Mutations in a minibinder against a DNA end protector protein

The binder covered a mixed surface on the DNA end protector protein from a Chloroflexota bacterium, where helices presented leucine, isoleucine and alanine side chains and neighbouring loops added polar and charged groups. All structures and binding outcomes described here were computed, and none was measured in an assay.

Target sequence, possibly one domain of the protein: MAQQDQTFLDKLKNAIRRNEGQPKTRNASQWFRRKVGALRAELRSRFSEVDTADEFYKTAKKTGRGNITPGAMASYFYDPKTKDKMKYYDRFPLIMCVKMYGNGFLGLNFHYLPPLLRAKLMDAIDRSKSVNYEGLARIKQIKPTVKRYLYKHITSRVVIVDDDEKEIALFLPTERFKKENKLVVWGDSRGMI

Starting binder sequence: MSRVERIVDELTQEVAEIFGLSREQAERVYRFALRRGGFSEEMSRDEIESRFSDAFFEWHELQ

Predicted starting complex, target first:
């Protein structure tokens, strides 16, 4: 009975059962907020009274922008070049790299996805023997979460998320959206409610 | 082949390439999506794509 045999969906569902039972479709965003809040409280004894993004950043095991390659999960503080023209943006992205350039990369920012879709996507990736990461941008509900990140606009060290950190990273409320709240962002990304 | 079927076939081929599905798996995805997607010929391509994405992840979850 090894924990690495559990799917991300199982891990998310178990966190829900521990705190309030099964998710309800109409209240998915509200449910997530409560579940992430409960997960945050569960981890509170490990962190000071600081922001959860800061706490995750300080406790992560690996750093280094040189390890941002397709399939790698990374987090960092970011100041977008075009922020004045953006409807909203995330200052603390949690990305999976899908394509590299000389001056940056294309990253799928998980914070633009509701947690249920994060879990399902990660499970699909983990079960595949190979993944065309660049192709993920063609999937309808994932396409709006794929963002261009420039190395010069990363304002911190880069945290590379290890396998044993992925559950916490994906479901701890580390997002720092500006101009809109995450419920609006998630609604826009799915094109529904 | 109807418009919906052609679009769903295109989308199936895309996810098959993305996730490395076999021909047999892609056939199962295609049939599953047509059965579960709730498609209609009046739907925009954007709506068909959204429903297909949901159906694909449901199919994958059941594997």
């Amino acid at each position: 009975m090894a924990q690495q045999d559990q799917t991300f969906l199982d891990k998310l569902k178990n966190a829900i059962r521990r705190n309030e039972g099964q998710p309800k479709t109409r209240n998915a965003s509200q449910w997530f907020r409560r579940k992430v809040g409960a997960l945050r409280a569960e981890l509170r004894s490990r962190f000071s009274e600081v922001d959860t993004a800061d706490e995750f950043y300080k406790t992560a095991k690996k750093t280094g922008r040189g390890n941002i390659t397709p399939g790698a999960m990374a987090s960092y503080f970011y100041d977008p070049k075009t922020k004045d023209k953006m409807k909203y943006y995330d200052r603390f992205p949690l990305i999976m790299c899908v394509k590299m350039y000389g001056n940056g990369f294309l990253g799928l920012n998980f914070h633009y996805l509701p947690p249920l879709l994060r879990a399902k996507l990660m499970d699909a990736i983990d079960r595949s023997k190979s993944v065309n990461y660049e192709g993920l941008a063609r999937i309808k509900q994932i396409k709006p979460t794929v963002k261009r990140y420039l190395y010069k606009h990363i304002t911190s060290r880069v945290v590379i998320v290890d396998d044993d950190e992925k559950e916490i990273a994906l479901f701890l409320p580390t997002e720092r959206f500006k101009k809109e709240n995450k419920l609006v962002v998630w609604g826009d990304s799915r094109g529904m409610i | 082949m109807s418009r919906v079927e052609r679009i769903v076939d295109e989308l199936t081929q895309e996810v098959a390439e993305i996730f490395g599905l076999s021909r047999e798996q892609a056939e199962r995805v295609y049939r599953f999506a047509l059965r579960r997607g709730g498609f209609s010929e009046e739907m925009s391509r954007d709506e068909i794509e959204s429903r297909f994405s949901d159906a694909f992840f449901e199919w994958h979850e059941l594997q």

The 63-residue binder met this surface mainly with its first and third helices. Each mutant was compared with the parent sequence, meaning the best design up to that point. Residues belong to the binder unless identified as the target's.

1. Ile18→Met altered a helix 1 residue that lay against target Gly135 and Ile139 and shared a backbone hydrogen bond with target Asn132. The mutant was predicted to bind more weakly and was not kept. No reliable bound arrangement emerged. A longer, more flexible chain may have fitted this spot less well than branched isoleucine.

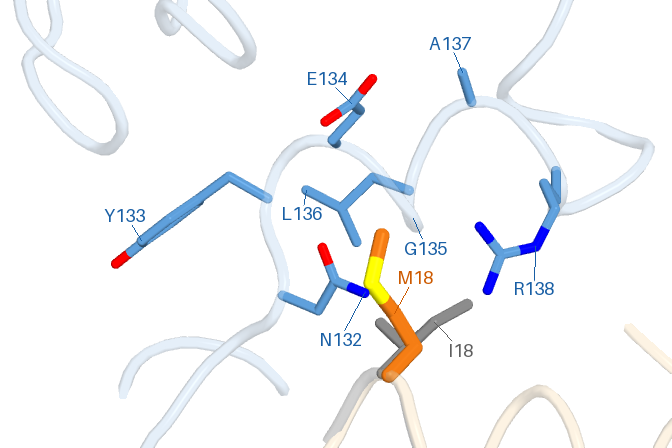
Ile18→Met near target Asn132, Gly135 and Leu136, with the old side chain gray, the new one orange and target residues blue. Only one of the repeated predictions is pictured each time, with dashes for its possible hydrogen bonds; the discussion ignores those that don't recur across predictions.

2. Glu14→Asp/Phe19→Tyr changed two helix 1 residues. Glu14 had only grazed target Arg138, whereas Phe19 had nestled among target Ala124, Ile125, Leu136 and Ile139. The pair was expected to reduce affinity and was dropped. The binder's placement became uncertain. Burying a hydroxyl among nonpolar groups is often costly, although the two effects could not be separated.

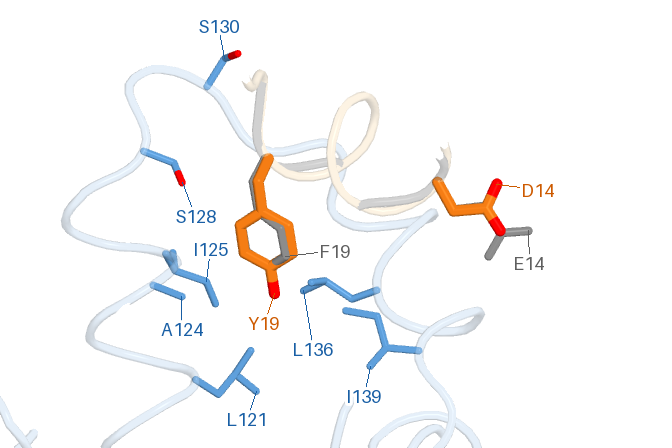
Phe19→Tyr and Glu14→Asp, shown with target Ala124, Ile125, Leu136 and Ile139.

3. Ile18→Val/Phe19→Ile/Asp54→Asn shrank both adjacent hydrophobic residues of helix 1 and neutralized a helix 3 aspartate that had hydrogen-bonded to target Gln141. Weaker binding was predicted, so the parent sequence stood. The complex could not be modelled with confidence. Reduced nonpolar coverage or the missing charge could have been responsible.

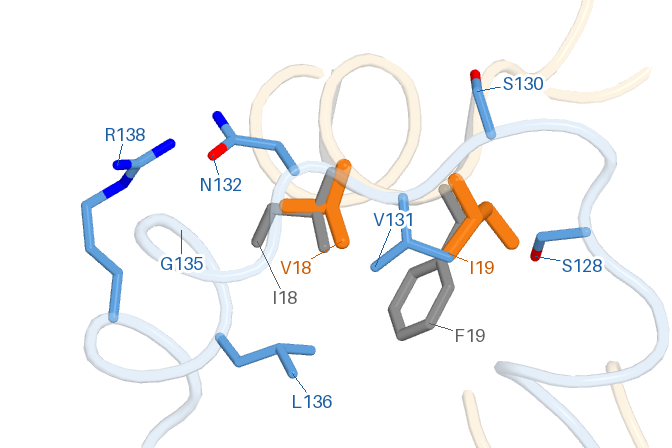
Phe19→Ile and Ile18→Val, shown with target Asn132, Gly135 and Leu136.

4. Glu17→Gln removed the charge from a helix 1 residue that had formed a salt bridge with target Arg138 and had touched and hydrogen-bonded to target Asn132. Predicted affinity was essentially unchanged, and the mutation was not adopted. Gln17 only brushed those two residues, suggesting that the glutamate's interactions had contributed little overall, as is common for polar pairs that compete with water.

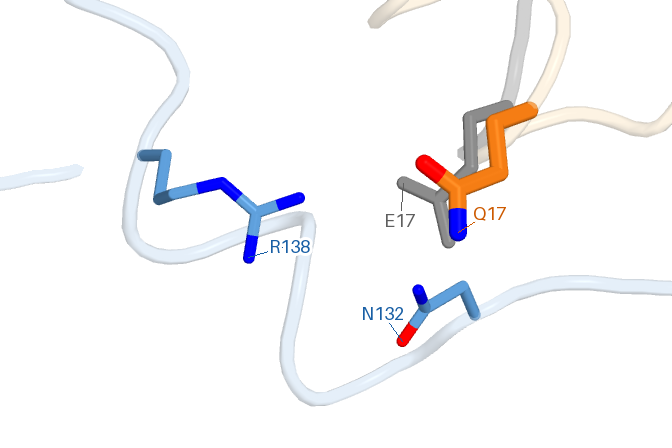
Glu17→Gln beside target Asn132 and Arg138.

5. Phe19→Met/Ser53→Asn replaced the ring in the target's hydrophobic patch and enlarged a helix 3 serine that had rested on target Gln141. These mutations were predicted to weaken binding and were discarded. No dependable binding geometry was found. Methionine may have filled the patch less well than a rigid ring, or asparagine may have crowded target Gln141.

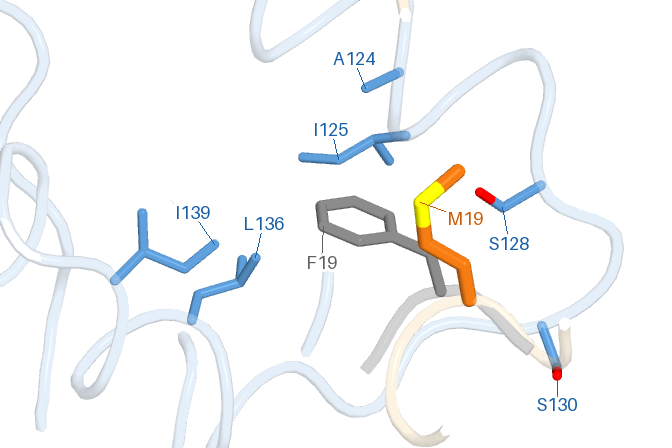
Phe19→Met among target Ala124, Ile125, Leu136 and Ile139.

6. Glu49→Lys reversed the charge of a helix 3 residue lying against target Lys140. Affinity was expected to fall, and Glu49 was retained. The mutant lacked a well-defined position on the target, plausibly because the two lysines repelled each other.

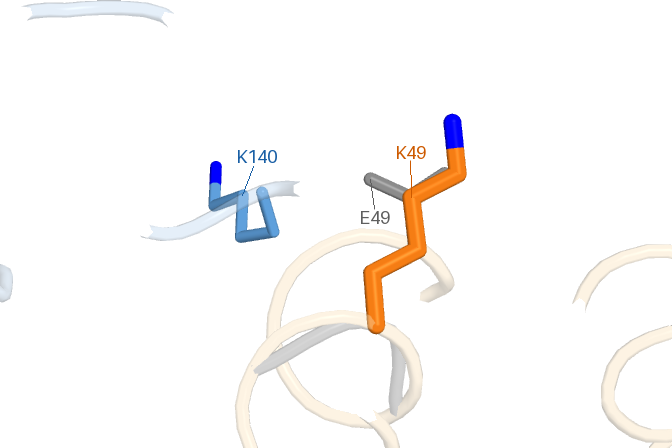
Glu49→Lys beside target Lys140.

7. Ile18→Val, now alone, shortened the side chain that had touched target Gly135 and Ile139. Predicted binding stayed about level, and the parent sequence remained in place. Val18 kept the backbone bond to target Asn132 and the contact with target Gly135, while trading target Ile139 for Leu136. Glu17 no longer rested against target Asn132. The site thus appeared to accept either β-branched residue, which pointed to the other mutations as the likelier problem in mutant 3.

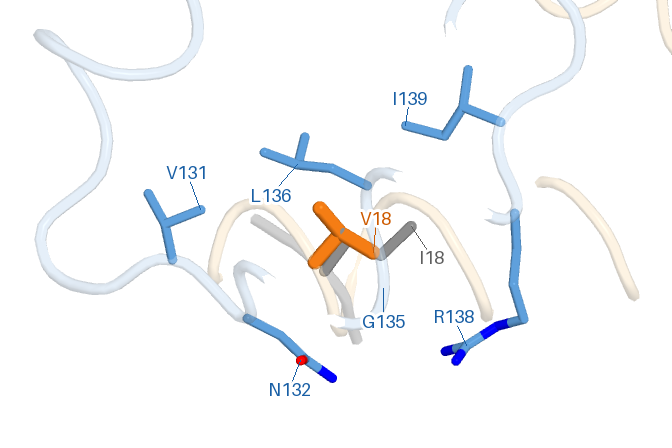
Ile18→Val near target Asn132, Gly135, Leu136 and Ile139.

8. Glu49→Tyr/Glu61→Asp changed two helix 3 acids. Glu49 had contacted target Lys140, and Glu61 had touched target Leu9 and paired with target Lys120. The combination was expected to reduce affinity and was set aside. Its bound orientation was unresolved. Losing the acid beside target Lys140 would fit mutant 6, though the shorter reach of Asp61 may also have mattered.

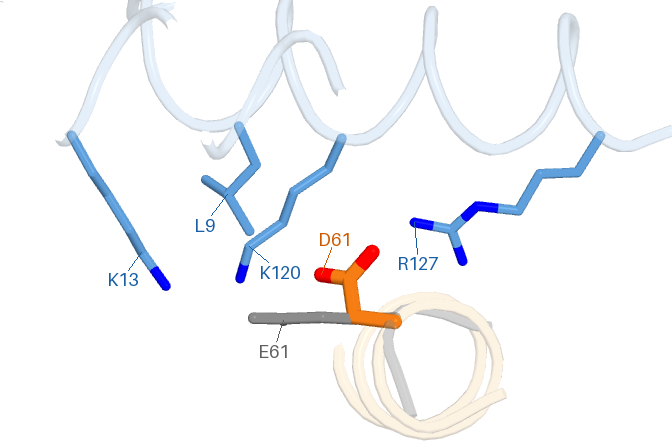
Glu61→Asp with target Leu9, Lys13 and Lys120.

9. Gly20→Ser/Glu58→Asp altered a loop glycine in slight contact with target Ser130 and a helix 3 glutamate with no steady partner on the target. This mutant was predicted to strengthen binding and became the parent sequence. Ser20 hydrogen-bonded to both the backbone and the side chain of target Ser130, and Asp58 formed a salt bridge with target Lys120. Either short polar side chain, or both, could have supplied the gain.

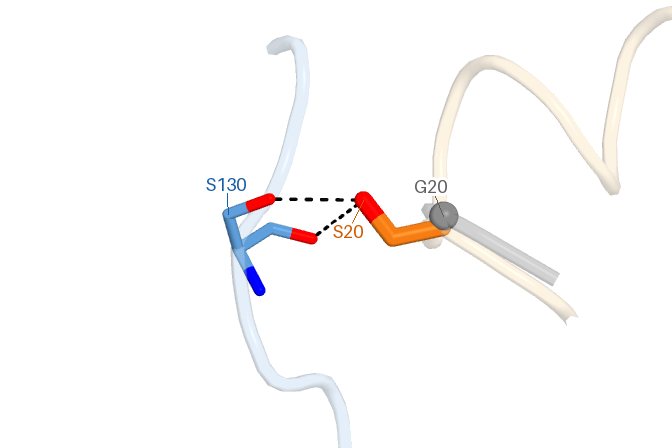
Gly20→Ser beside target Ser130.

10. Ser53→Leu/Phe57→Arg targeted helix 3, where Ser53 had touched target Gln141 and Phe57 had pressed against target Leu117, Lys120, Leu121 and Ala124. A large loss of affinity was predicted, and neither mutation was kept. No credible complex was obtained. A positive charge among leucines and next to a lysine seemed the likeliest cause, although added bulk at position 53 could have contributed.

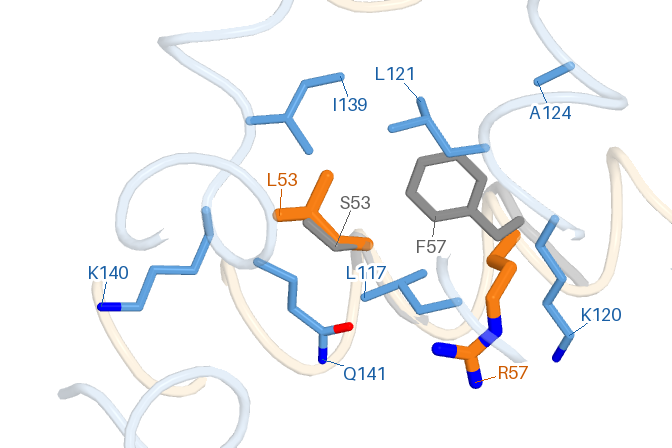
Phe57→Arg and Ser53→Leu, shown with target Leu117, Lys120, Leu121 and Gln141.

11. Gln13→Arg/Glu17→Asp/His60→Val spanned helices 1 and 3. Gln13 had made no lasting target contact, Glu17 had engaged target Asn132 and Arg138, and His60 had leaned on target Ala124 and Arg127. Together the mutations were expected to enhance affinity, and all were carried forward. Arg13 remained unengaged. Asp17 kept the hydrogen bond to target Asn132 and the salt bridge to target Arg138, while Glu14 lost a salt bridge to that arginine. Val60 retained the contact with target Ala124 and a backbone hydrogen bond to target Arg127. Valine may have suited the nonpolar alanine, but the contacts offered no clear explanation.

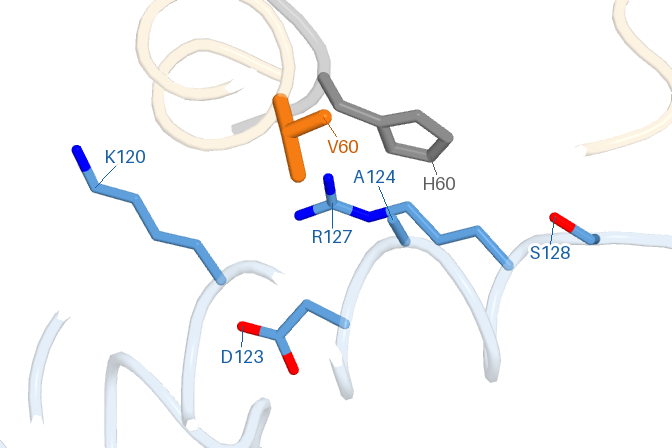
His60→Val near target Asp123, Ala124 and Arg127.

12. Phe57→Tyr/Glu61→Ala again changed helix 3. Phe57 had contacted target Leu117, Lys120, Leu121, Ile139 and Ile142, while Glu61 had touched target Leu9 and formed salt bridges with target Lys13 and Lys120. Binding was predicted to weaken sharply, and the parent sequence was retained. The binder could not be placed reliably. As in mutant 10, a polar group may have intruded on a hydrophobic site, though alanine also gave up the charge and reach of Glu61.

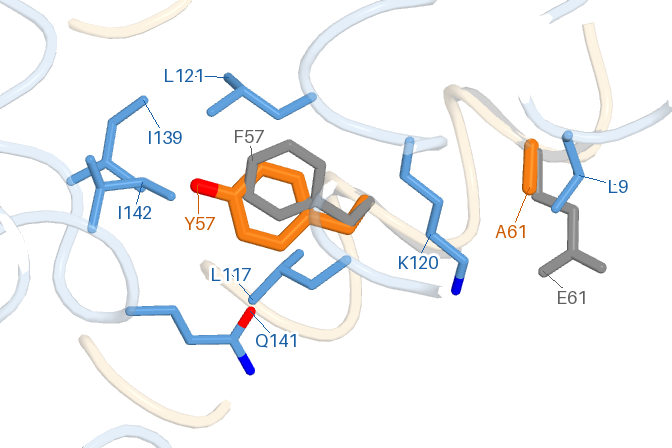
Phe57→Tyr and Glu61→Ala, shown with target Leu9, Leu117, Lys120 and Leu121.

13. Glu14→Val replaced a helix 1 acid that by then barely reached target Arg138. Stronger binding was predicted, making this the new parent sequence. Val14 lay against the arginine, and Asp17 lost its salt bridge to it. Nonpolar contact with the long arginine side chain apparently served better than charge pairing, in keeping with mutant 4.

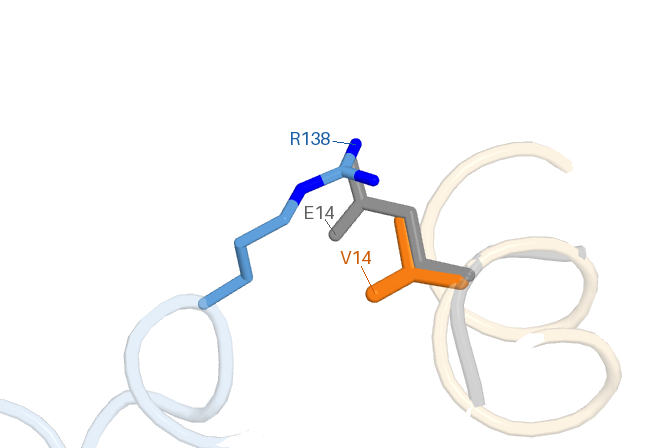
Glu14→Val beside target Arg138.

14. Arg31→Asp reversed a charge on helix 2 that had no consistent contact with the target. The mutation was expected to enhance affinity and was adopted. Asp31 also stayed clear of the target. Elsewhere, Asp46 gained contact with target Lys140 and Phe57 with target Ala124, while Glu61 lost its salt bridge to target Lys120 and approached the like-charged target Asp123. The benefit was presumably indirect, perhaps because a more negative binder complemented the site's lysines and arginines.

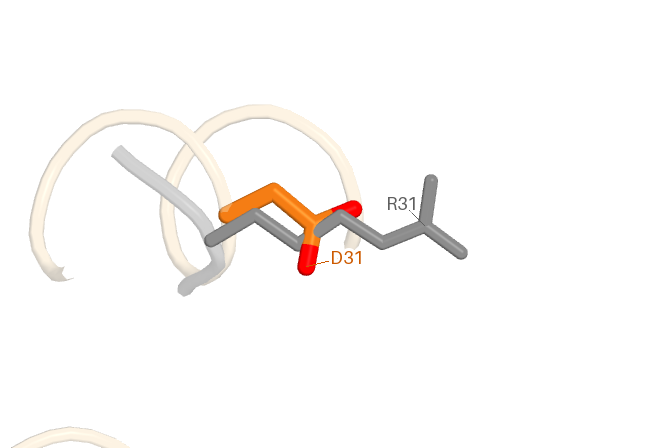
Arg31→Asp, with no target residue close enough to be drawn.

15. Glu61→Tyr/Gln63→Thr altered the binder's C-terminal end. Glu61 had touched target Leu9, Lys120 and Asp123, and Gln63 had skimmed target Arg127. The mutant was predicted to weaken binding and was not kept. Tyr61 touched the same three residues and replaced the like-charge pairing with a hydrogen bond to target Asp123, while Thr63 still only skimmed the arginine. These seemingly favorable contacts did not account for the decline.

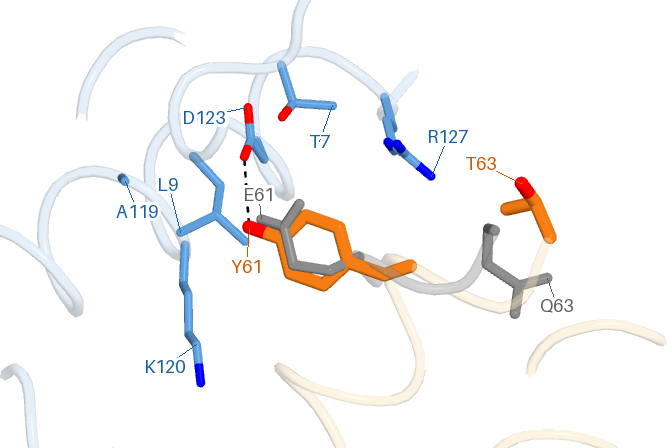
Glu61→Tyr and Gln63→Thr, shown with target Leu9, Lys120, Asp123 and Arg127.

The best design was mutant 14, which carried Gln13→Arg/Glu14→Val/Glu17→Asp/Gly20→Ser/Arg31→Asp/Glu58→Asp/His60→Val. Its interface was modelled with confidence, and it was predicted to bind far more strongly than the starting design.

Final binder sequence: MSRVERIVDELTRVVADIFSLSREQAERVYDFALRRGGFSEEMSRDEIESRFSDAFFDWVELQ

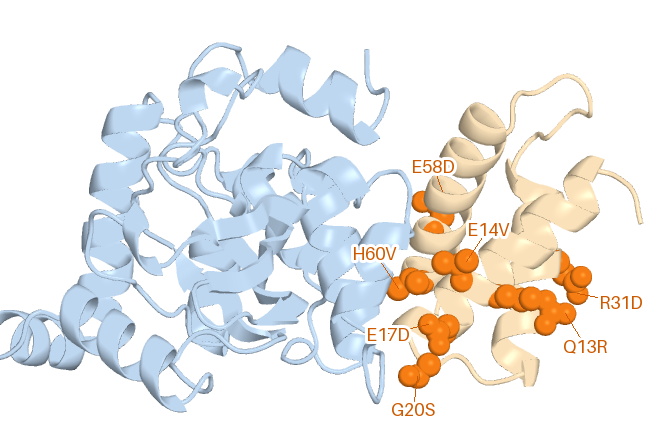
The final complex, with the target pale blue, the binder pale orange and side chains that differ from the start as orange spheres.

Overall, the predictions favored two phenylalanines on the target's hydrophobic patch: Phe19 against target Ile125, Leu136 and Ile139, and Phe57 against target Leu117 and Leu121. Every mutant replacing either was predicted to bind more weakly, although each also carried other mutations. Position 18 suited isoleucine or valine, with its backbone bonded to target Asn132, and position 14 favored valine against target Arg138.

Around this core, the preferred designs had Ser20 bonded to target Ser130, Val60 on target Ala124, Ser53 and Asp54 beside target Gln141, and acids facing the target's lysines, with Asp46 and Glu49 at Lys140 and Asp58 at Lys120. Aspartate was preferred to arginine at position 31, while the charge at position 17 appeared dispensable. The predictions argued against methionine at position 18 and lysine at position 49. Less conclusively, they also disfavored polar or non-aromatic replacements for the phenylalanines, larger residues at position 53 and replacement of Glu61.